# Designing a minibinder for an AsnC family transcriptional regulator

The target was a transcriptional regulator of the AsnC family.

Target sequence: MADEEIASDTEYESAVENDDGVDIDSIDEGVLFALQRDARKVTINEIAEYVDVSPSTVRNRIDNMEEEGVIEGYEPKINYEKAGFSLRLLFICTADPNDRTNVASDVLDIVGVVNVIEMITSENNLYIETIATGTGDLIRLTNELNEYGLNVHSSEIITKNYSQPWGHFKQDISQ

Starting binder sequence: STLFERLVDALRPASEASDGDKMEEEFKKFVKREGVTLDQARSFVRQAEAAGNILVSIIVQVWLLRQ

The predicted pose of the binder on its target:
């Protein structure tokens, strides 16, 4: 009989573990750092040189982190204003804590919602980032959020967003 | 009545009609008519948020973004 049924630990790779997350090491961290800087242009050979392993090792580590869900995907960072869309808004909402996770997933179906951040608190616990095509679109977005039973506390126009790789992942380049 | 209360009154028809483009047009007219300064507009955002008036807050912020 197959030991594969006993290898059900793979069923828990993204959900539950005894007291630590998915195990990643310093090589994995360096791979993540390189990808966070420029996932599109960095080459496997450049990453391998950075973390001092073979290119095949880098490929395997990336594949593993994707399979395990450590890497959730890849997307370009978009400057929406330069793309012609200047109405980027953050809606600060309250969802019933009992429904919060389902509502967070469901609001992604609203045209214009591009990011949802779930907070642990009982109030102001969904931060919903949207791109509106005009002021009429803002009303539609507000109405659709209310239809999900969200209490919209406030909205703020986002003018700039700055980000960088997490410095903890950075490796000592000199050695 | 306060300047903010007059703003809310000026935008109410378009707000009740759920017409965001019209709300924006009416706010621009209000600004020109009343001589609204940037500081006053920033105050309108705070007052609209305190009153729970999300749409007025958004419309004033759109105007501020374009200044």
């Amino acid at each position: 009989m197959a030991d594969e049924e006993i290898a059900s630990d793979t069923e828990y790779e993204s959900a539950v573990e005894n007291d630590d997350g998915v195990d990643i090491d310093s090589i994995d961290e360096g791979v993540l750092f390189a990808l966070q800087r420029d996932a599109r242009k960095v080459t496997i050979n450049e990453i391998a040189e950075y973390v001092d392993v073979s290119p095949s090792t880098v490929r395997n580590r990336i594949d593993n982190m994707e399979e395990e869900g450590v890497i959730e995907g890849y997307e370009p960072k978009i400057n929406y204003e330069k793309a012609g869309f200047s109405l980027r808004l953050l809606f600060i909402c309250t969802a019933d804590p009992n429904d919060r996770t389902n509502v967070a997933s469901d609001v992604l179906d609203i045209v214009g919602v591009v990011n949802v951040i779930e907070m642990i608190t009982s109030e102001n616990n969904l931060y919903i980032e949207t791109i509106a095509t005009g002021t009429g679109d803002l009303i539609r977005l507000t109405n659709e959020l209310n239809e999900y039973g969200l209490n919209v506390h406030s909205s703020e126009i986002i003018t700039k967003n700055y980000s960088q790789p997490w410095g903890h992942f950075k490796q000592d380049i000199s050695q | 009545s306060t300047l903010f209360e007059r703003l809310v009154d000026a935008l109410r028809p378009a707000s009740e009609a759920s017409d965001g483009d019209k709300m924006e047009e009416e706010f621009k007219k209000f600004v020109k008519r009343e001589g609204v300064t940037l500081d006053q507009a920033r105050s309108f955002v705070r007052q609209a948020e305190a009153a729970g008036n999300i749409l007025v807050s958004i419309i004033v912020q759109v105007w501020l973004l374009r200044q």

All structures and binding effects described here were predicted by computation, not measured.

## The binder's helix 4 and its surroundings

The first step paired Asp19Tyr, in a binder loop, with Ser57Thr in helix 4. Neither old residue had identifiable partners, because the starting design could not be placed reliably on the target. In the prediction, the edits appeared to compromise binding. The variant's position was also uncertain, leaving no contacts to explain why, and the start remained the working design.

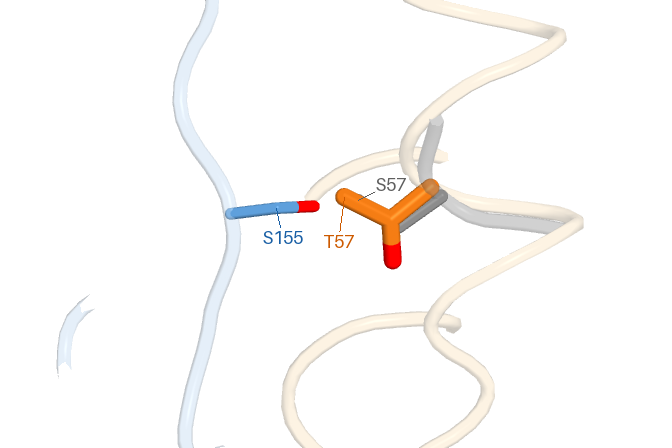
Ser57Thr near target Ser155, with the old side chain in gray, the new one in orange and the target in blue. Throughout, dashed lines are the polar contacts of just the one model drawn; only those that persist from model to model count as bonds in the text.

Next came Glu49Asp in helix 3 and Leu65Phe in helix 4, again with no contacts to go on. For this variant, predicted binding stayed about the same. It still had no settled place on the target, and neither edit was kept.

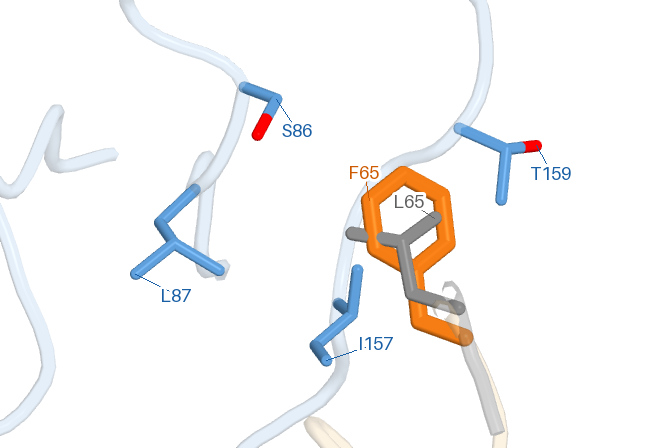
Leu65Phe with target Ser86, Leu87, Ile157 and Thr159.

Leu55Phe and Ser57Leu enlarged two helix 4 side chains in the same unplaced design. Their effect on modelled binding was to strengthen it greatly, and the variant became the working design. The binder now had a defined position, with Phe55 against Ile139 and Thr142 on a target helix and Leu57 against Ser154 on a target strand. Added hydrophobic surface probably helped seat helix 4, though the credit could not be divided between the edits.

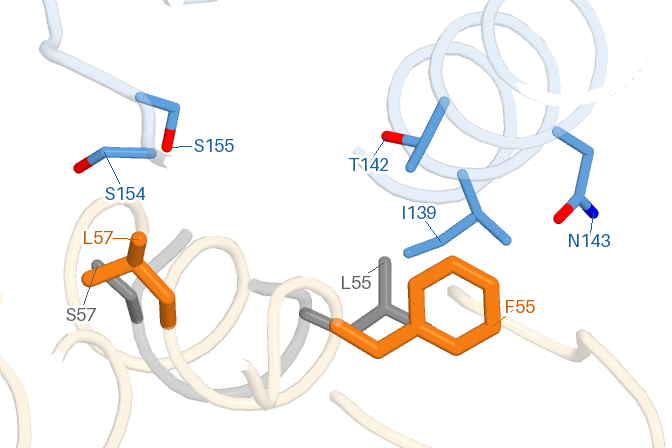
Leu55Phe and Ser57Leu with target Ile139, Thr142, Asn143, Ser154 and Ser155.

## Along the target's strands

Glu49Ala removed a side chain that hydrogen-bonded to target Ser154, while Leu65Phe replaced one that rested on target Ile157. By the calculation, the pair appeared neutral and was set aside. Ala49 had no lasting contact, but Phe65 spread across target Ser86, Leu87, Ile157 and Thr159, and binder Asp21 gained a hydrogen bond to the backbone of target Gly136. Gains and losses may have cancelled.

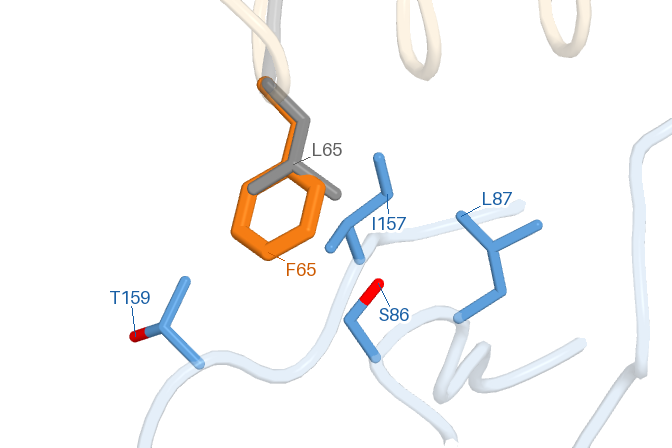
Leu65Phe beside target Ser86, Leu87, Ile157 and Thr159.

The next step combined Leu57Phe and Ile59Val in helix 4. Leu57 lay against target Ser154, whereas Ile59 only grazed target Thr135. For this variant, predicted binding deteriorated sharply, and the binder lost its defined position. A rigid ring may have been too bulky at position 57, although the edit at 59 could have contributed.

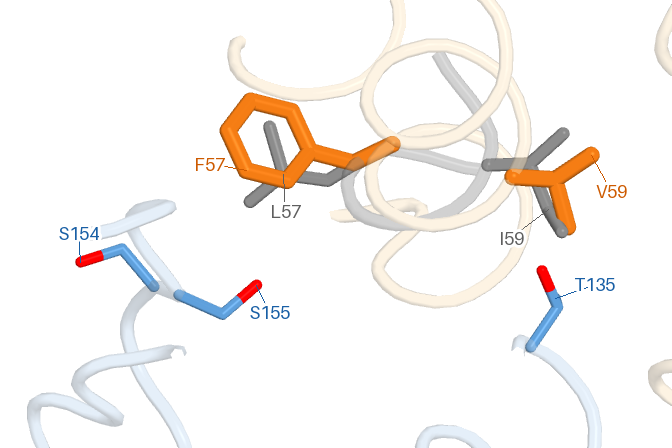
Leu57Phe and Ile59Val with target Thr135, Ser154 and Ser155.

Leu65Tyr, made alone, revisited the leucine resting on target Ile157. It strengthened computed binding and joined the working design. Tyr65 contacted target Ser86, Leu87, Ile157 and Thr159 and hydrogen-bonded to the Ser86 backbone, while binder Asp21 bonded to the backbone of target Gly136. The ring probably helped by covering more of this partly hydrophobic patch. Phenylalanine had reached the same residues, but alongside another edit, so the value of tyrosine's hydroxyl remained unclear.

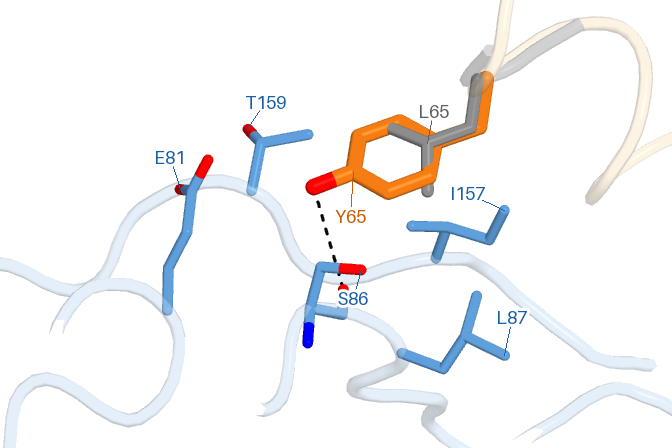
Leu65Tyr among target Glu81, Ser86, Leu87, Ile157 and Thr159.

## Around the target helix from Thr135 to Asn143

Asp21Thr changed the helix 2 residue bonded to target Gly136, and Phe55Leu removed the ring lying on target Ile139 and Thr142. According to the model, the pair appeared to compromise binding, so it was dropped. Thr21 made no persistent contact, while Leu55 still reached both of the ring's partners. The lost hydrogen bond, leucine's smaller surface or both could have been responsible.

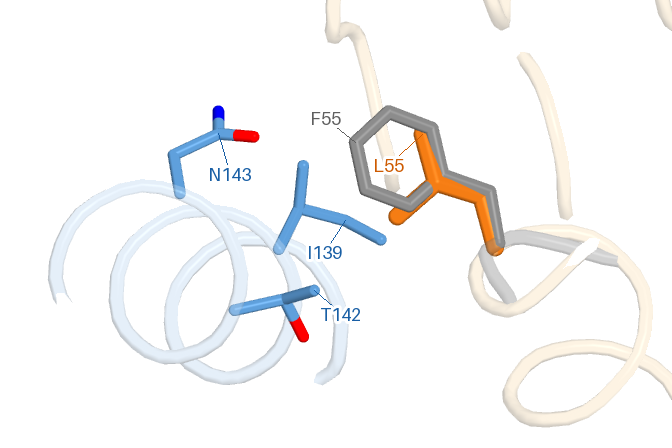
Phe55Leu facing target Ile139, Thr142 and Asn143.

Ser18His altered a binder loop residue that hydrogen-bonded to target Asn143, and Ile59Ala trimmed the side chain brushing target Thr135. Predicted binding improved for this variant, and both edits were carried forward. His18 kept the hydrogen bond and also lay against Asn143, while Ala59 remained marginal. Binder Arg66 gained a bond to the backbone of target Thr133, although binder Asp21 lost its bond and Tyr65 eased away from target Ser86. Histidine's broader contact may have helped, as may a slight resettling around the smaller alanine.

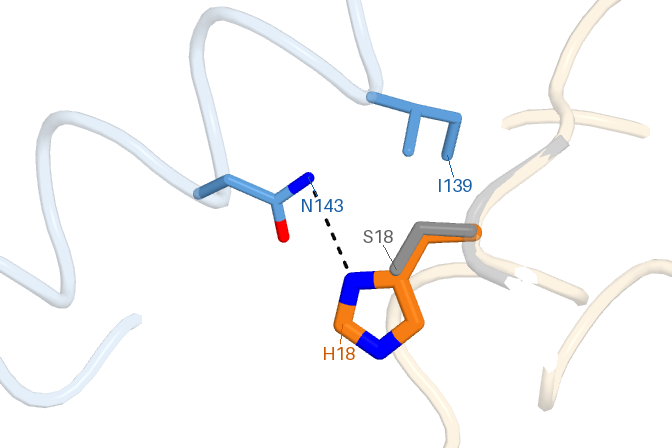
Ser18His with target Ile139 and Asn143.

Glu24Ile and Ile54Ala followed. In helix 2, Glu24 sat against target Thr135 and hydrogen-bonded to both its side chain and its backbone, while Ile54 in helix 4 touched target Val152. The expected effect on binding was to weaken it severely. The variant could not be docked with confidence, plausibly because a polar anchor and a hydrophobic contact had been removed together.

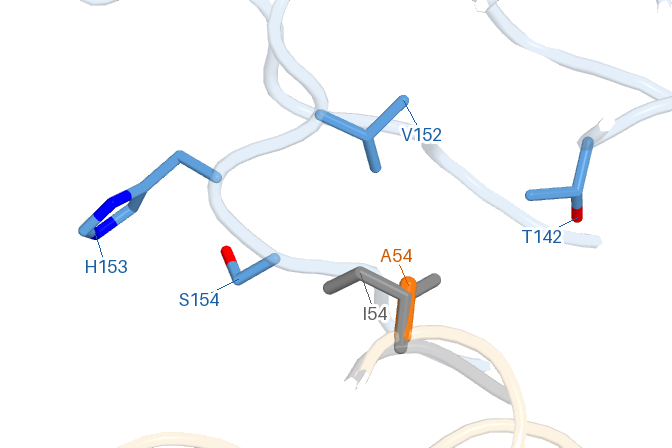
Ile54Ala near target Thr142, Val152, His153 and Ser154.

## The target strand around Ser154

Glu49Leu and Leu57Phe changed two binder residues that both touched target Ser154, the glutamate also through a hydrogen bond. In the prediction, they appeared to compromise binding badly, and no dependable complex emerged. Leucine's side chain could not make that bond, but neither could alanine's in the earlier neutral variant. Suspicion therefore fell more on Phe57, now shared by two large losses, though untested alone.

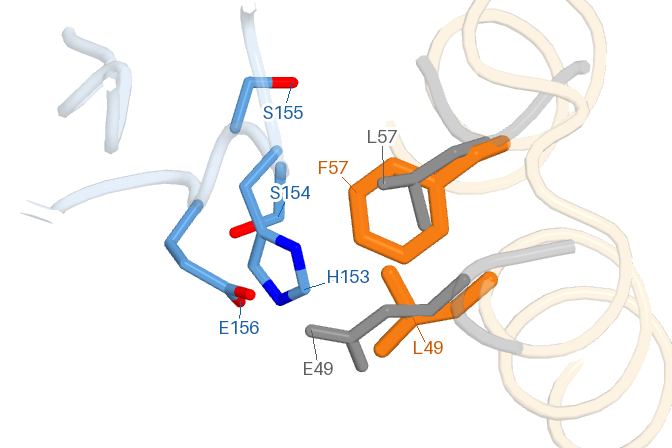
Leu57Phe and Glu49Leu along target His153, Ser154, Ser155 and Glu156.

Phe27Leu changed a helix 2 residue with no regular target partner, and Glu49Arg reversed the charge of the residue bonded to target Ser154. For this variant, computed binding improved, and it became the working design. Arg49 kept the Ser154 bond, added one to the backbone of target Ser155 and formed a salt bridge with target Glu156. Leu27 remained out of steady contact. Replacing a negative charge with a positive one near Glu156 was the likeliest explanation, but an effect of Leu27 within the binder could not be excluded.

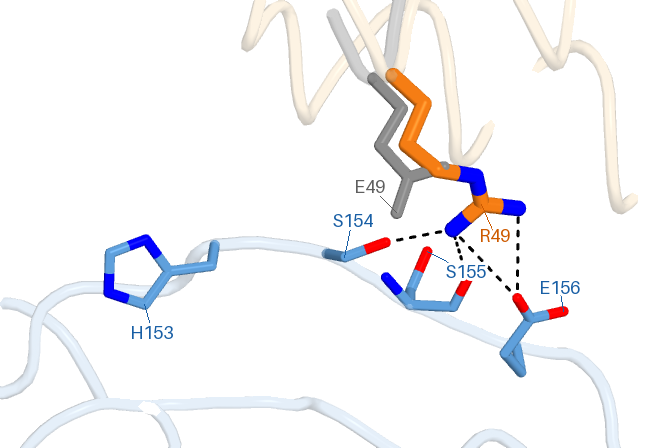
Glu49Arg with target His153, Ser154, Ser155 and Glu156.

Arg49His shortened the side chain spanning target Ser154 to Glu156. With it came Gln61Asn in helix 4, where glutamine bonded to the backbone and side chain of target Ser155 and leaned on target Ile157. Together they weakened modelled binding greatly. His49 only skimmed target His153 and Ser154, and Asn61 scarcely reached Ser155 and Ile157. Binder Ile54 also lost its packing, and binder His18 shifted its packing from target Asn143 to Ile139. Both replacements were probably too short to maintain the polar network.

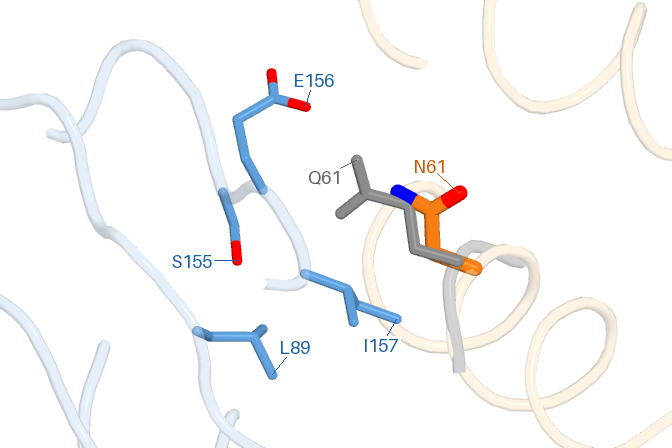
Gln61Asn beside target Leu89, Ser155, Glu156 and Ile157.

## Across the target's helix and strands

Ile54Lys and Phe55Met changed helix 4 neighbors, the first resting on target Val152 and Ser154, the second on target Ile139 and Thr142. By the calculation, the pair appeared to damage binding severely, leaving the binder without a reliable position. Burying a charge beside Val152 would be costly, and flexible methionine may have been a poor substitute for a flat ring.

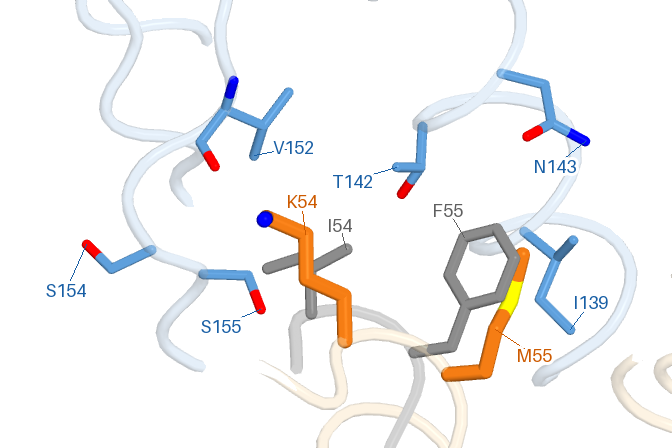
Ile54Lys and Phe55Met with target Ile139, Thr142, Val152 and Ser154.

His18Leu and Phe55Ile replaced the binder rings contacting target Asn143 and the Ile139–Thr142 pair, respectively. For this variant, predicted binding fell steeply. Both new side chains touched only Ile139. Binder Ile54 also lost target Ser154, and binder Arg66 lost its bond to target Thr133. Hydrophobicity alone seemed insufficient here, since Leu18 offered no side-chain hydrogen bond and Ile55 covered less of the target helix.

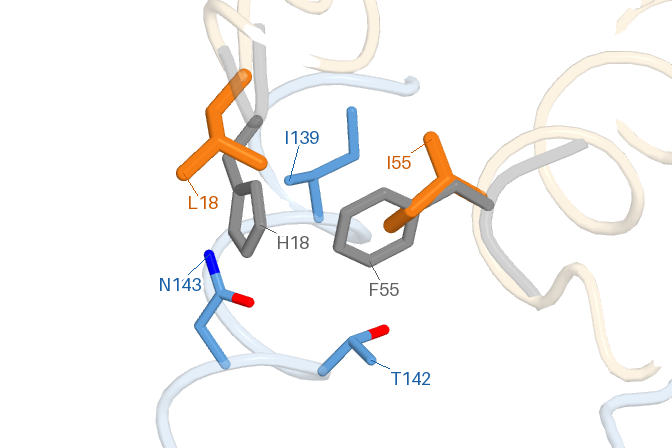
Phe55Ile and His18Leu facing target Ile139, Thr142 and Asn143.

Glu24Tyr replaced the glutamate bonded to target Thr135, while Tyr65Ala removed the ring covering target Leu87, Ile157 and Thr159. Their computed effect was to weaken binding greatly. Tyr24 touched Thr135 without hydrogen bonding, and Ala65 merely brushed Ile157. Binder Asp21 and Met23 gained contacts on the target helix, while binder His18, Ile54 and Arg66 lost some of theirs. The rearranged contacts apparently could not make up for the missing bonds and ring.

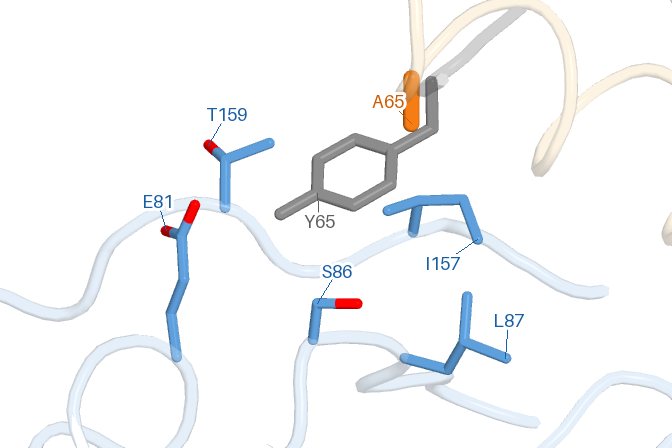
Tyr65Ala with target Glu81, Ser86, Leu87, Ile157 and Thr159.

Glu24Leu and Gln61Gly changed the binder's hydrogen-bonding partners for target Thr135 and Ser155, respectively. According to the model, the edits appeared to compromise binding heavily, and the arrangement of the complex became uncertain. Neither replacement could supply those bonds, and glycine may also have destabilized helix 4.

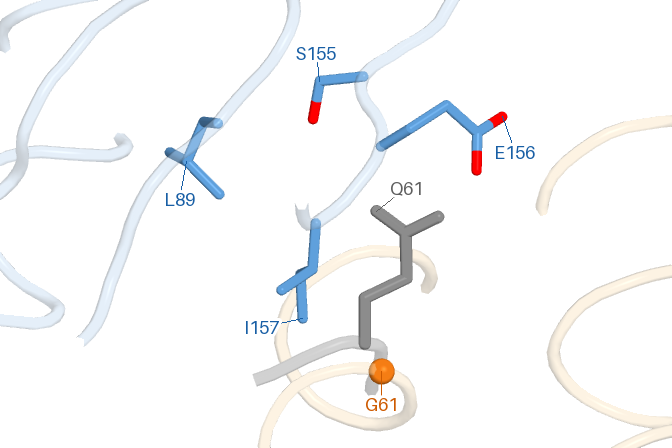
Gln61Gly near target Leu89, Ser155, Glu156 and Ile157.

Leu57Gln and Tyr65Asn put amides where leucine had met target Ser154 and tyrosine had covered target Leu87, Ile157 and Thr159. For this variant, expected binding deteriorated sharply, with no trustworthy placement on the target. The polar replacements probably offered too little hydrophobic surface, and the working design stayed as it was.

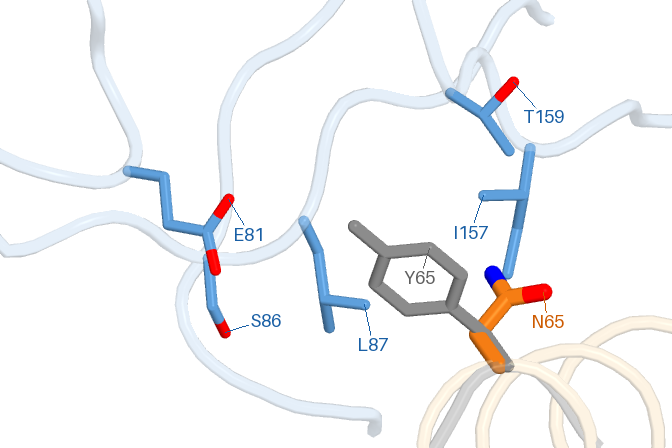
Tyr65Asn, with the variant laid onto the earlier design's pose, beside target Ser86, Leu87, Ile157 and Thr159.

## What this target wants from a binder

The best design carried Ser18His, Phe27Leu, Glu49Arg, Leu55Phe, Ser57Leu, Ile59Ala and Leu65Tyr. It had a confidently modelled interface and was predicted to bind far better than the start.

Final binder sequence: STLFERLVDALRPASEAHDGDKMEEELKKFVKREGVTLDQARSFVRQARAAGNIFVLIAVQVWLYRQ

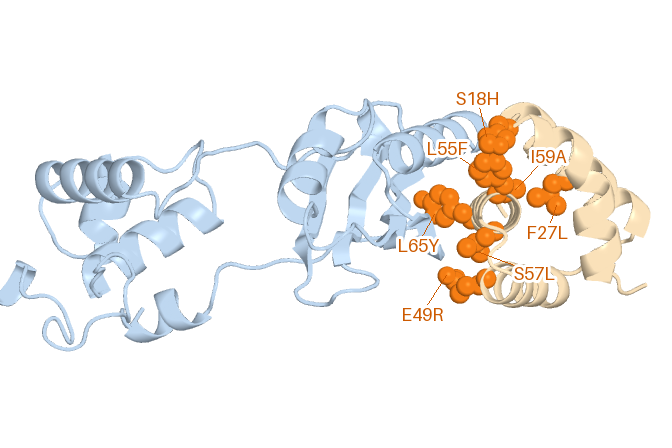
The final complex, with the target in pale blue, the binder in pale orange and side chains that differ from the start as orange spheres.

The predictions favored a largely hydrophobic contact surface on binder helix 4: isoleucine at 54 against target Val152, phenylalanine at 55 over target Ile139 and Thr142, leucine at 57 beside target Ser154, and tyrosine at 65 across target Leu87, Ile157 and Thr159. Binder Ile58, against target Phe91 and Leu138, and binder Val62, against target Leu87, completed that surface but were never edited.

Around it, they favored polar side chains long enough to reach their partners: His18 for target Asn143, Glu24 for target Thr135, Gln61 for target Ser155, and positively charged Arg49 for target Ser154 through Glu156. Binder Arg66 added a bond to the backbone of target Thr133.

The predictions argued against shortening residues 49 and 61, placing hydrophobic residues at 18 or 24, giving up the rings at 55 and 65, making 54 small or charged, and putting phenylalanine or glutamine at 57. Because only Leu65Tyr was tested alone, the other preferences were inferences from paired edits.